Q: The target is a DUF6176 family protein from Lactobacillaceae: MLELEGFPIFSNKIEKAKDWMAFLKTNQKAVNRTLINENMVSEQIFSLTINNTFYLCWYSQQTKPSQPVQQSTDPVDIKHVQFWNECVDNSKPTLKFKLENSFTPT

The starting antibody Fv, numbered sequentially along each chain, is: VH: QVQLQQSGAEVMKPGASVKISCKGTGYNFGLFFIEWVKQRPGHGLERIGEIRPYNGNGNYNEKFRGKATFTADKSSKTAYMQLSSLTSEDSAVYYCARRFFMWNPMDYWGQGTSVTVSS VL: DVLMTQTPLSLPVSLGDQASISCRSSQSIDQSNDFAYLEWYLQKPGQSPKLLIYKNSYRLSGVPDRFSGSGSGTDFTLKISRVEAEDLGVYYCFQSYYFHRTFGGGTKLEIK

This is the structural model for those sequences.
Amino acid sequence: MLELEGFPIFSNKIEKAKDWMAFLKTNQKAVNRTLINENMVSEQIFSLTINNTFYLCWYSQQTKPSQPVQQSTDPVDIKHVQFWNECVDNSKPTLKFKLENSFTPT
Amino acid sequence: QVQLQQSGAEVMKPGASVKISCKGTGYNFGLFFIEWVKQRPGHGLERIGEIRPYNGNGNYNEKFRGKATFTADKSSKTAYMQLSSLTSEDSAVYYCARRFFMWNPMDYWGQGTSVTVSS
Amino acid sequence: DVLMTQTPLSLPVSLGDQASISCRSSQSIDQSNDFAYLEWYLQKPGQSPKLLIYKNSYRLSGVPDRFSGSGSGTDFTLKISRVEAEDLGVYYCFQSYYFHRTFGGGTKLEIK
Repeated sequence: MLELEGFPIFSNKIEKAKDWMAFLKTNQKAVNRTLINENMVSEQIFSLTINNTFYLCWYSQQTKPSQPVQQSTDPVDIKHVQFWNECVDNSKPTLKFKLENSFTPT
Repeated sequence: QVQLQQSGAEVMKPGASVKISCKGTGYNFGLFFIEWVKQRPGHGLERIGEIRPYNGNGNYNEKFRGKATFTADKSSKTAYMQLSSLTSEDSAVYYCARRFFMWNPMDYWGQGTSVTVSS
Repeated sequence: DVLMTQTPLSLPVSLGDQASISCRSSQSIDQSNDFAYLEWYLQKPGQSPKLLIYKNSYRLSGVPDRFSGSGSGTDFTLKISRVEAEDLGVYYCFQSYYFHRTFGGGTKLEIK
């Protein structure tokens, strides 16, 4: 199950979003533990700017969707969600992608 | 145990305003959106919009822009919807529901608040 | 906005029958061939809506396996393999793919 979605960032929170990405990088062991608990095979986060809107784009592969909402007690996961709530602008549409093809040589 | 408790039924006159509350307990209230949904008697469900209690930002269906206003108070774990300039078209049951991030469904719903606008 | 059209509006059944409820979107809501951003809710008489299915085919924990969601693109179906009395009520589809998320008009599952 492959997903790609771009989330718009508030224009005054771009520096906070960079802090968010640095936080995730510094806490890679805890992040990888959280990915396992979410049935994640892999996750990559990209950024781009379109029409003066900064986006963070999650490209992820799961074995299956997680059940809706399990509250994590992991401090890294809690802070990750706090960054999300601070930075992501829910007044703007996300960038939506449809998977047209996927090829794996093995 | 997750629970969304809404305020009681309201009987209102045309032109008045009403404020409906939705208190969320048993989870981290500030991390979830609160969705608001309208259901007129004999009609289906209609999404009004959502609020992010973390920062108070709302997102509204265009039909309800200027009609509905969302607020939230994290300390009391309560979201509010105010309906202004009431007409008979606003007579309905109003639901709140919680939703995690954008791709998560509305997994817990309030019991509904009946608003009756009598002419 | 994406229009969600449900058919039939009313579906009379006998207990133990198979039931099929259709939901059609005015635009594709697929993320991939594996899933779509479609949810199914049941509102029993006098109750709040309850989530049954999310991402088209995934049952919420505690939902009986007689409920199954399928379809792709613009055409989606909820099936109930053997209707029980507790399944009666109004079923709503809901698309969460586009910015303005929208409900279908509802399908009432009722006894013949």

A: All structures and binding effects here are computational predictions, with no experimental measurements behind them.

Q: Using H: and L: for the antibody's heavy and light chains, and no prefix for the target, give a verdict on H:N55A: tighter, looser or the same?

A: Looser, by prediction. In CDR-H2, H:N55 only grazes F10 and N85, and alanine keeps just the brush with N85. Although L:F99 gains contact with N90, the neighbouring H:Y54 loses its packing against N85 and E86, and H:M102 leaves T94. The asparagine may therefore help position its loop. The starting design remains the parent, the best so far, on which each new design is built.

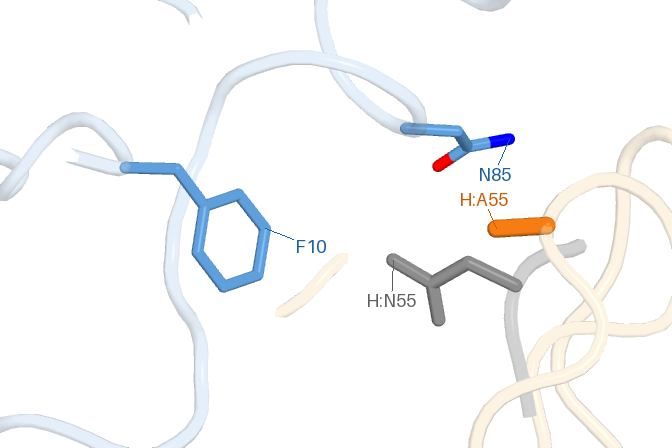
H:N55A beside F10 and N85, with the old side chain gray, the new one orange and target residues blue. These views use one predicted model apiece and draw its polar contacts as dashes; the description keeps to bonds found in a majority of the models.

Q: Is the L:R59L design worse at binding than the parent?

A: No, they are predicted to be comparable, so the parent stays. In CDR-L2, L:R59 hydrogen-bonds to Q67 through its own backbone, whereas leucine only skims that residue. Neither the bond nor the positive charge appears essential.

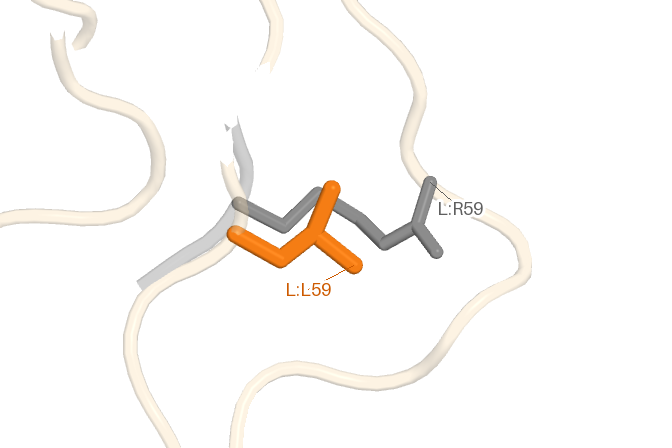
L:R59L, with no target residue near enough to be drawn.

Q: Suppose L:S28D goes in. What happens to binding?

A: Predicted binding stays put, and the swap is not kept. This CDR-L1 serine lies at the edge of contact with K98, and aspartate forms a salt bridge there, while H:F101 loses contact with V81. A salt bridge can bring little net benefit, since both charges give up some interaction with water.

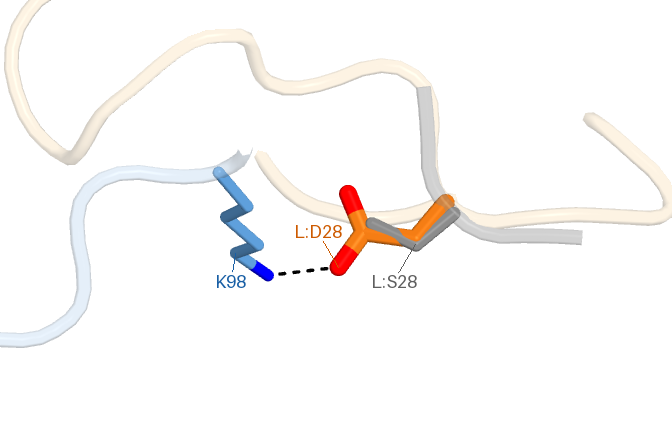
L:S28D beside the target's K98.

Q: Should I prioritize L:Q31E with L:L60H when choosing which binders to make?

A: No, expected binding falls sharply. In the parent, L:Q31 of CDR-L1 rests against E3 and hydrogen-bonds with the backbones of F97 and L99, while L:L60 of CDR-L2 lies against P68. The new design cannot be placed reliably on the target, so its contacts are unknown. Glutamate might repel E3, and histidine might suit the nonpolar P68 less well, but the effects cannot be separated.

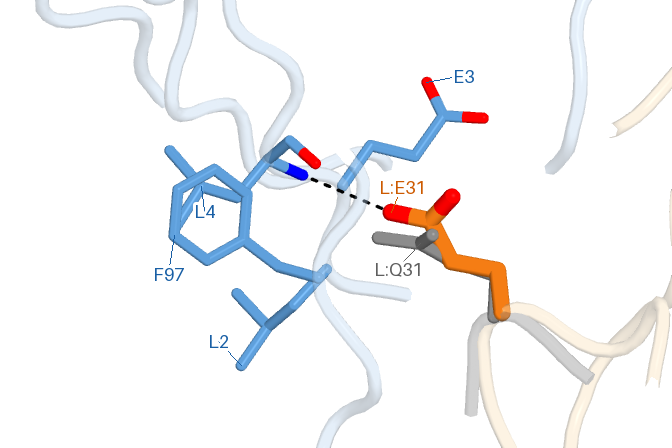
L:Q31E with the target's L2, E3, L4 and F97.

Q: Pick the word for binding with H:Y54N and H:N104Y: stronger or weaker?

A: Weaker, by a large predicted margin. H:Y54 in CDR-H2 lies against N85 and E86 on a target helix, and H:N104 in CDR-H3 just reaches P68 and V69. No dependable arrangement emerges after the swaps. Losing a broad ring at the first site could be costly, as could crowding one into the second.

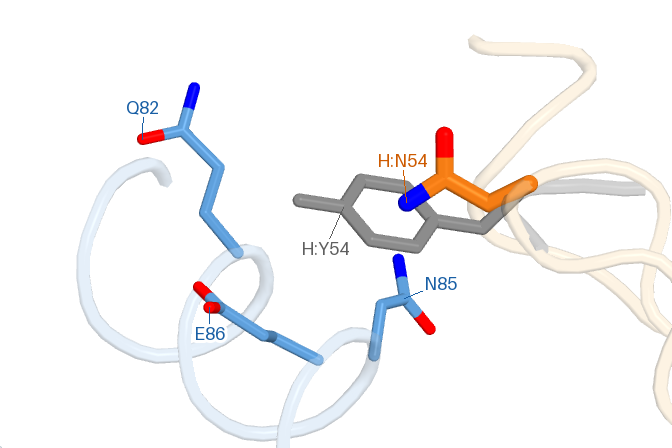
H:Y54N with the target's Q82, N85 and E86.

Q: What is the verdict on L:Q31H: tighter, looser or the same?

A: About the same in the predictions, so glutamine stays. Histidine keeps the contact with E3 but gives up the hydrogen bonds to the F97 and L99 backbones. Meanwhile H:M102 reaches N90 and H:W103 reaches T94, which may compensate. Glutamine itself does not seem indispensable here.

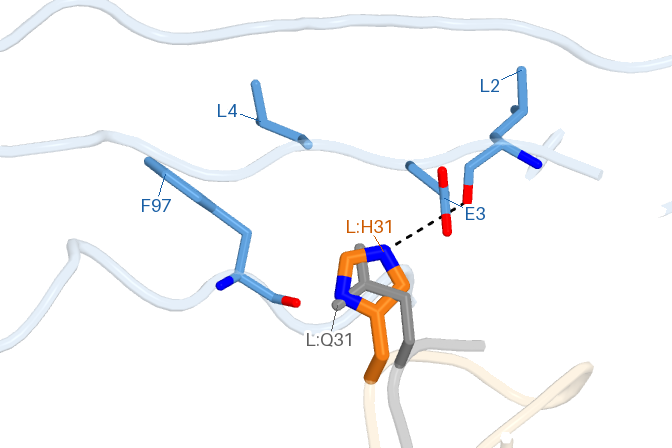
L:Q31H with the target's L2, E3, L4 and F97.

Q: Does L:F35P bind worse than the parent?

A: Yes, it is predicted to be far worse. The ring of L:F35 in CDR-L1 covers M1 and E3 at the start of a target strand, and the proline design has no trustworthy placement. Proline removes the aromatic surface and also restricts the backbone, so the cause could be lost packing, a distorted loop or both.

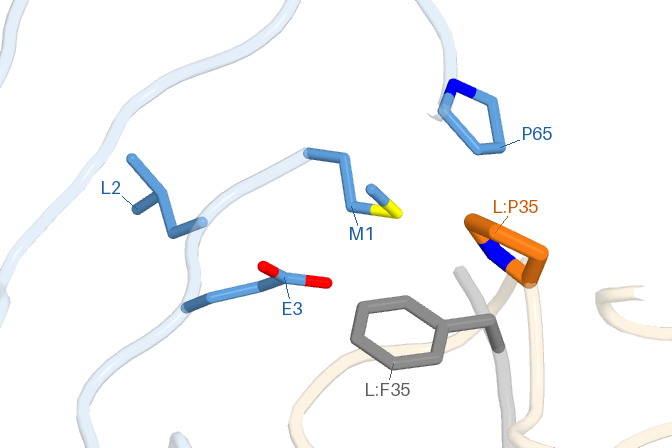
L:F35P with the target's M1, L2, E3 and P65.

Q: What happens to binding if I introduce H:F101L?

A: Computed binding holds steady, and the parent is unchanged. In CDR-H3, H:F101 sits against V81 and W84, a hydrophobic patch on the helix. Leucine keeps W84 but loses V81, while H:M102 gains N90. A smaller nonpolar side chain apparently suffices.

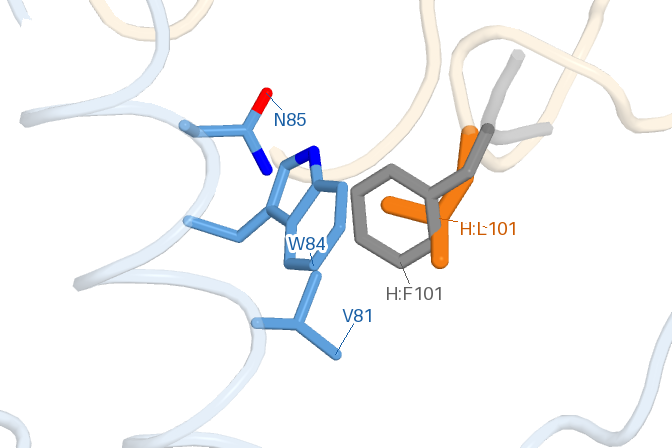
H:F101L with the target's V81, W84 and N85.

Q: Does L:F99H deserve priority?

A: Yes, predicted binding rises, and this design becomes the parent. In CDR-L3, phenylalanine lies along the target loop at S91, K92 and P93. Histidine preserves that fit and adds hydrogen bonds to the backbones of N90 and S91. A flat ring with polar nitrogens plausibly suits this loop's accessible backbone. Elsewhere, H:N55 gains a bond to the N85 backbone, and H:N59 settles against N90 as H:F33 leaves it.

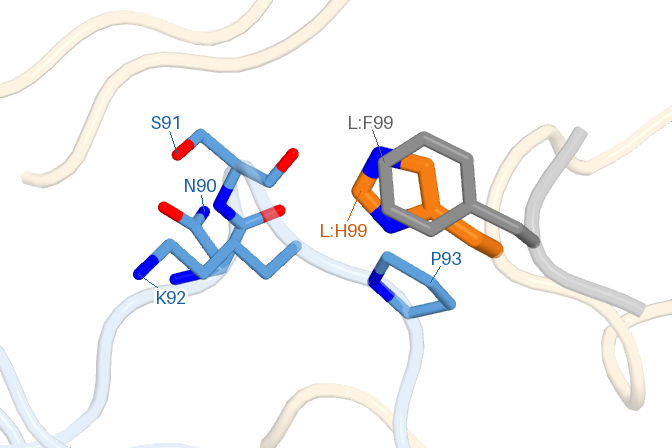
L:F99H with the target's N90, S91, K92 and P93.

Q: Which word fits binding with L:S28K added: stronger or weaker?

A: Stronger, as predicted, so it joins L:F99H in the parent. Where serine scarcely met K98, lysine puts a positive charge close to another positive charge, and L:Q31 loses its bond to the F97 backbone. These contacts do not explain the gain, particularly as aspartate's salt bridge here brought no benefit.

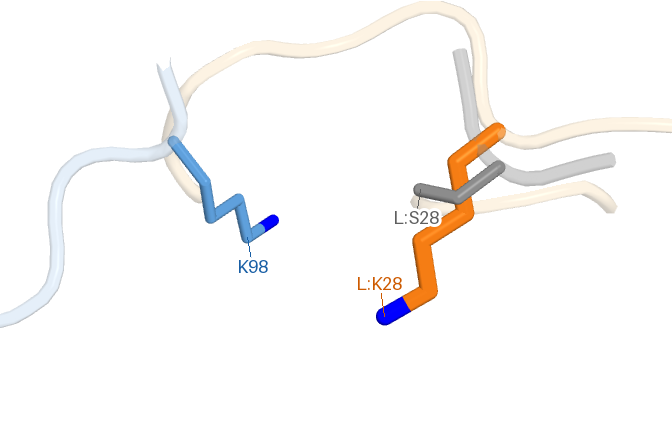
L:S28K beside the target's K98.

Q: Give a verdict on H:R52Q with H:F101M: tighter, looser or the same?

A: Much the same by prediction, and neither is kept. H:R52 in CDR-H2 hydrogen-bonds to N90 and the backbones of N85 and V88. Glutamine loses the V88 bond, keeps the others and adds one to the N85 side chain. Methionine covers V81 and W84 as phenylalanine did.

Around them, H:L31 gains Q82 and H:F33 regains N90, while H:E50 loses a bond to N90 and L:H99 slips off K92 and P93. Each replacement seems to do much of its predecessor's job, though opposing effects could be cancelling.

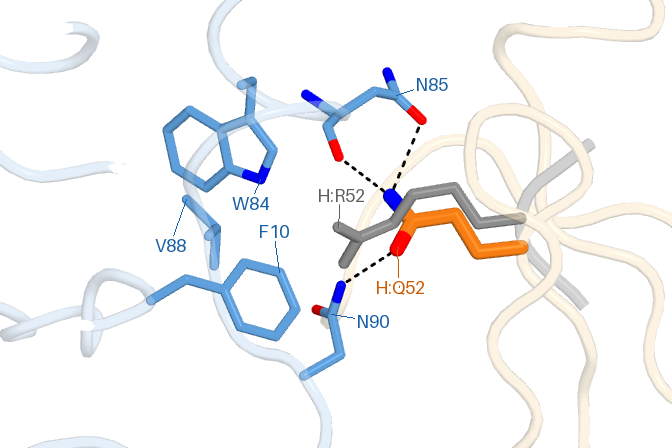
H:R52Q with the target's F10, W84, N85, V88 and N90.

Q: Is the design with H:Y54W and H:R98N worse at binding than the parent?

A: Yes, far worse in the predictions. Tryptophan keeps tyrosine's contacts with N85 and E86 but not the one it makes with Q82 in this parent. H:R98, at the base of CDR-H3, only brushes V69, and asparagine has no lasting contact. H:L31 gains a backbone bond to N85, and H:D107 meets V69. These modest shifts hardly account for the drop. The arginine may support the loop's shape, but neither swap is tested alone.

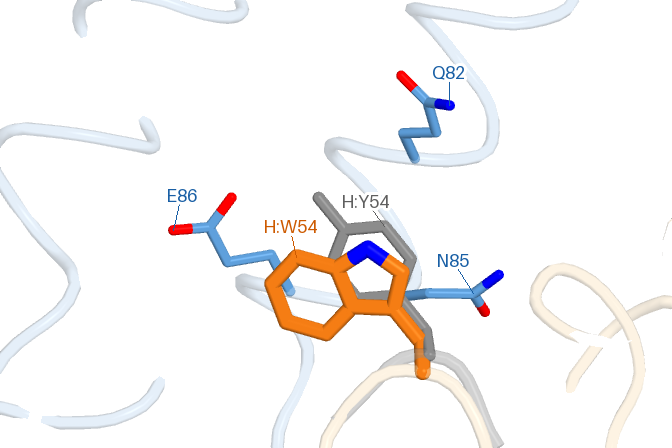
H:Y54W with the target's Q82, N85 and E86.

Q: Suppose I introduce only H:Y54R. What happens to binding?

A: Predicted binding decreases steeply. Tyrosine spreads across Q82, N85 and E86, whereas the arginine design finds no reliable position on the target. Arginine might look like a partner for the acidic E86, but the result suggests that the ring's fit against the helix matters more than an opposite charge.

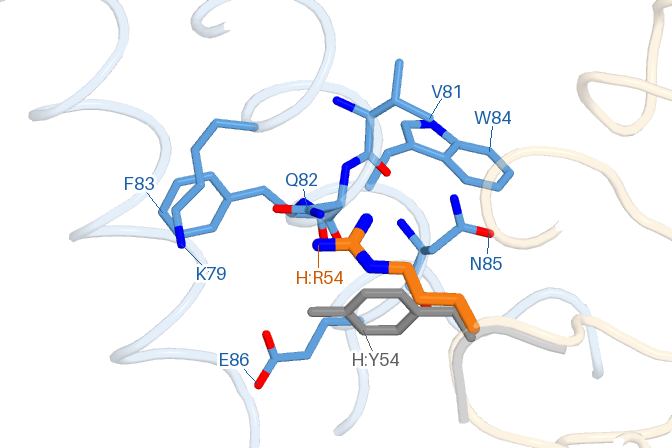
H:Y54R laid onto the parent's pose, with target residues including Q82, N85 and E86.

Q: Should I prioritize H:F101Y together with H:W103F?

A: Yes, expected binding rises, and both CDR-H3 swaps pass into the parent. H:Y101 keeps V81 and W84 and extends to H80. H:F103 still lies against E5 and F7, but lacks tryptophan's hydrogen bond to E5 and its contact with T94. L:Q31 now bonds to E5 and H:D107 meets V69, while H:R52 loses its bond to N90. Longer reach along the helix and a smaller ring against the strand may fit better, but the credit belongs to the pair.

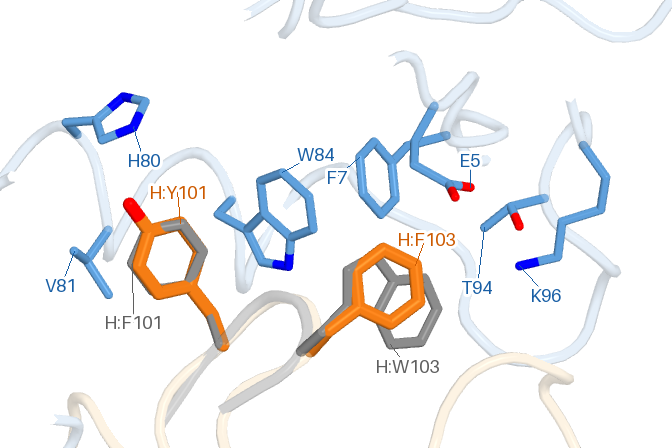
H:F101Y and H:W103F with the target's E5, F7, H80, V81, W84, T94 and K96.

Q: Stronger or weaker binding for L:Y54L?

A: Neither; it is computed to be about equal, so tyrosine stays. This framework residue hydrogen-bonds to Q67 and the S66 backbone and leans on P68, whereas leucine merely grazes P65, S66 and P68. L:R59 also loses its bond to Q67, H:D107 shifts from V69 to P68, and L:Y37 gains packing against E3. As with L:R59L, hydrogen bonds to this loop appear dispensable.

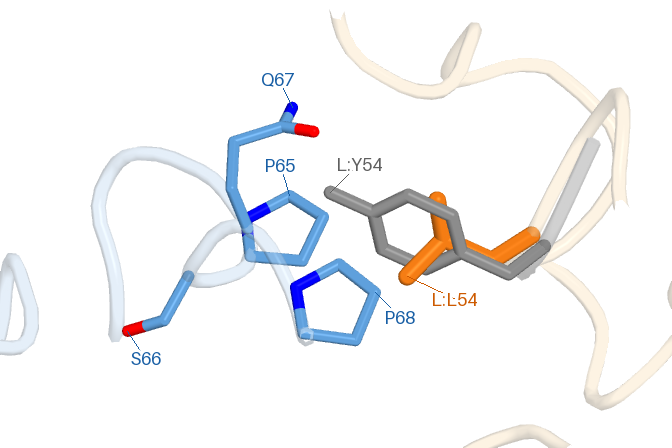
L:Y54L with the target's P65, S66, Q67 and P68.

Q: And the verdict on H:E50G: tighter, looser or the same?

A: Looser, as modelled, so glutamate stays. H:E50 in CDR-H2 hydrogen-bonds to N90, and glycine has no side chain to do so. H:R52 also loses its bonds to the N85 and V88 backbones, and H:L31 leaves I78. New contacts form, H:F33 with N90, H:N57 with F10 and H:R52 with the N85 side chain, but do not make up the difference. The glutamate may both engage N90 and hold the nearby arginine in place.

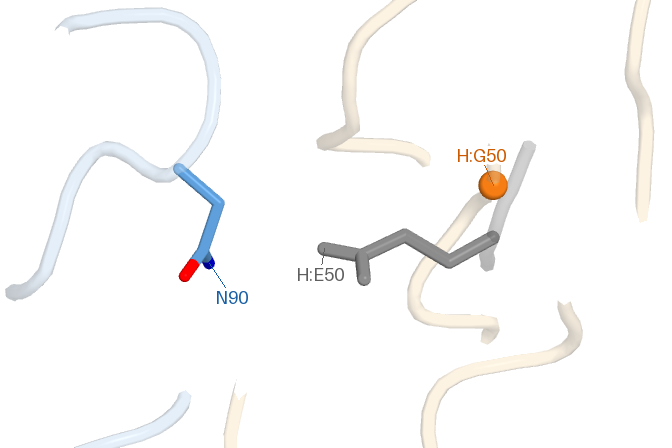
H:E50G beside the target's N90.

Q: Does H:R52D with L:Y37K bind worse than the parent?

A: Yes, predicted binding is much worse. Aspartate still touches N85 but loses arginine's bonds to the N85 and V88 backbones. In CDR-L1, lysine replaces tyrosine's hydrogen bond to E3 with a salt bridge. L:F35 gains P65, but H:E50 loses N90, H:Y54 loses N85 and H:M102 loses F7. Since glutamine was tolerated at H:52 in another pair, a short acidic side chain near H:E50 is a likelier problem than the missing positive charge. The lysine could also be responsible.

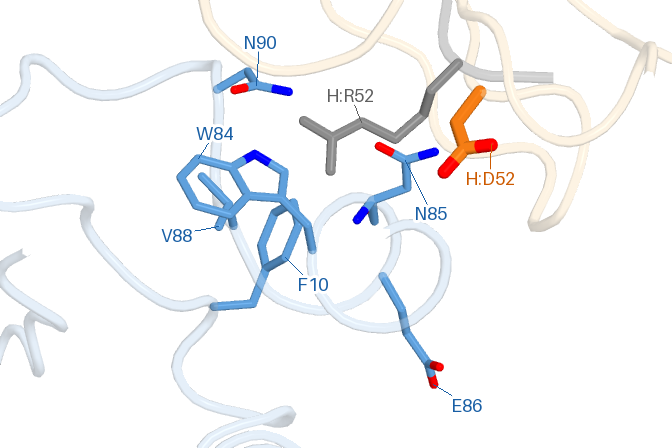
H:R52D with the target's F10, W84, N85, E86, V88 and N90.

Q: Which design comes out best overall?

A: The one carrying L:F99H, L:S28K, H:F101Y and H:W103F. It is predicted to bind far better than the start, and its interface is modelled with confidence. Its sequence is: VH: QVQLQQSGAEVMKPGASVKISCKGTGYNFGLFFIEWVKQRPGHGLERIGEIRPYNGNGNYNEKFRGKATFTADKSSKTAYMQLSSLTSEDSAVYYCARRFYMFNPMDYWGQGTSVTVSS VL: DVLMTQTPLSLPVSLGDQASISCRSSQKIDQSNDFAYLEWYLQKPGQSPKLLIYKNSYRLSGVPDRFSGSGSGTDFTLKISRVEAEDLGVYYCFQSYYHHRTFGGGTKLEIK

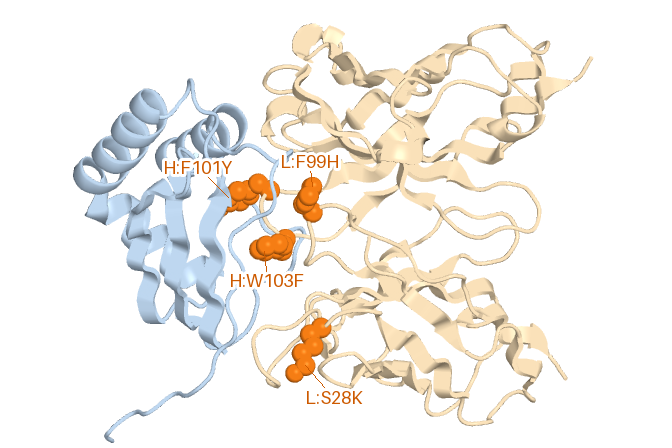
The whole final complex, with the target pale blue, the binder pale orange and the side chains that differ from the start as orange spheres.

Q: So what does this target want from a binder?

A: Along the helix from H80 to E86, the predictions favor broad side chains that fit its surface. Tyrosine is preferred at H:54, where every design replacing it fares far worse, though only arginine is tested alone. H:101 accepts several largely nonpolar side chains against W84, and the best design pairs tyrosine there with phenylalanine at H:103, over E5 and F7.

From N85 to P93, they favor hydrogen-bonding groups: glutamate at H:50, arginine or perhaps glutamine at H:52, asparagine at H:55 and histidine at L:99. Near M1 and E3, they favor keeping L:F35, with glutamine or histidine at L:31, while L:Y37 and L:K55 supply polar partners for E3. Lysine is preferred at L:28 for reasons the contacts leave unclear, and L:54 and L:59 each tolerate leucine.

The predictions argue against trimming H:50 or H:55 to tiny residues, putting proline at L:35 and, less certainly, placing acids at L:31 or H:52. They also discourage choosing swaps by charge pairing alone, since neither design that gains a salt bridge improves on its parent.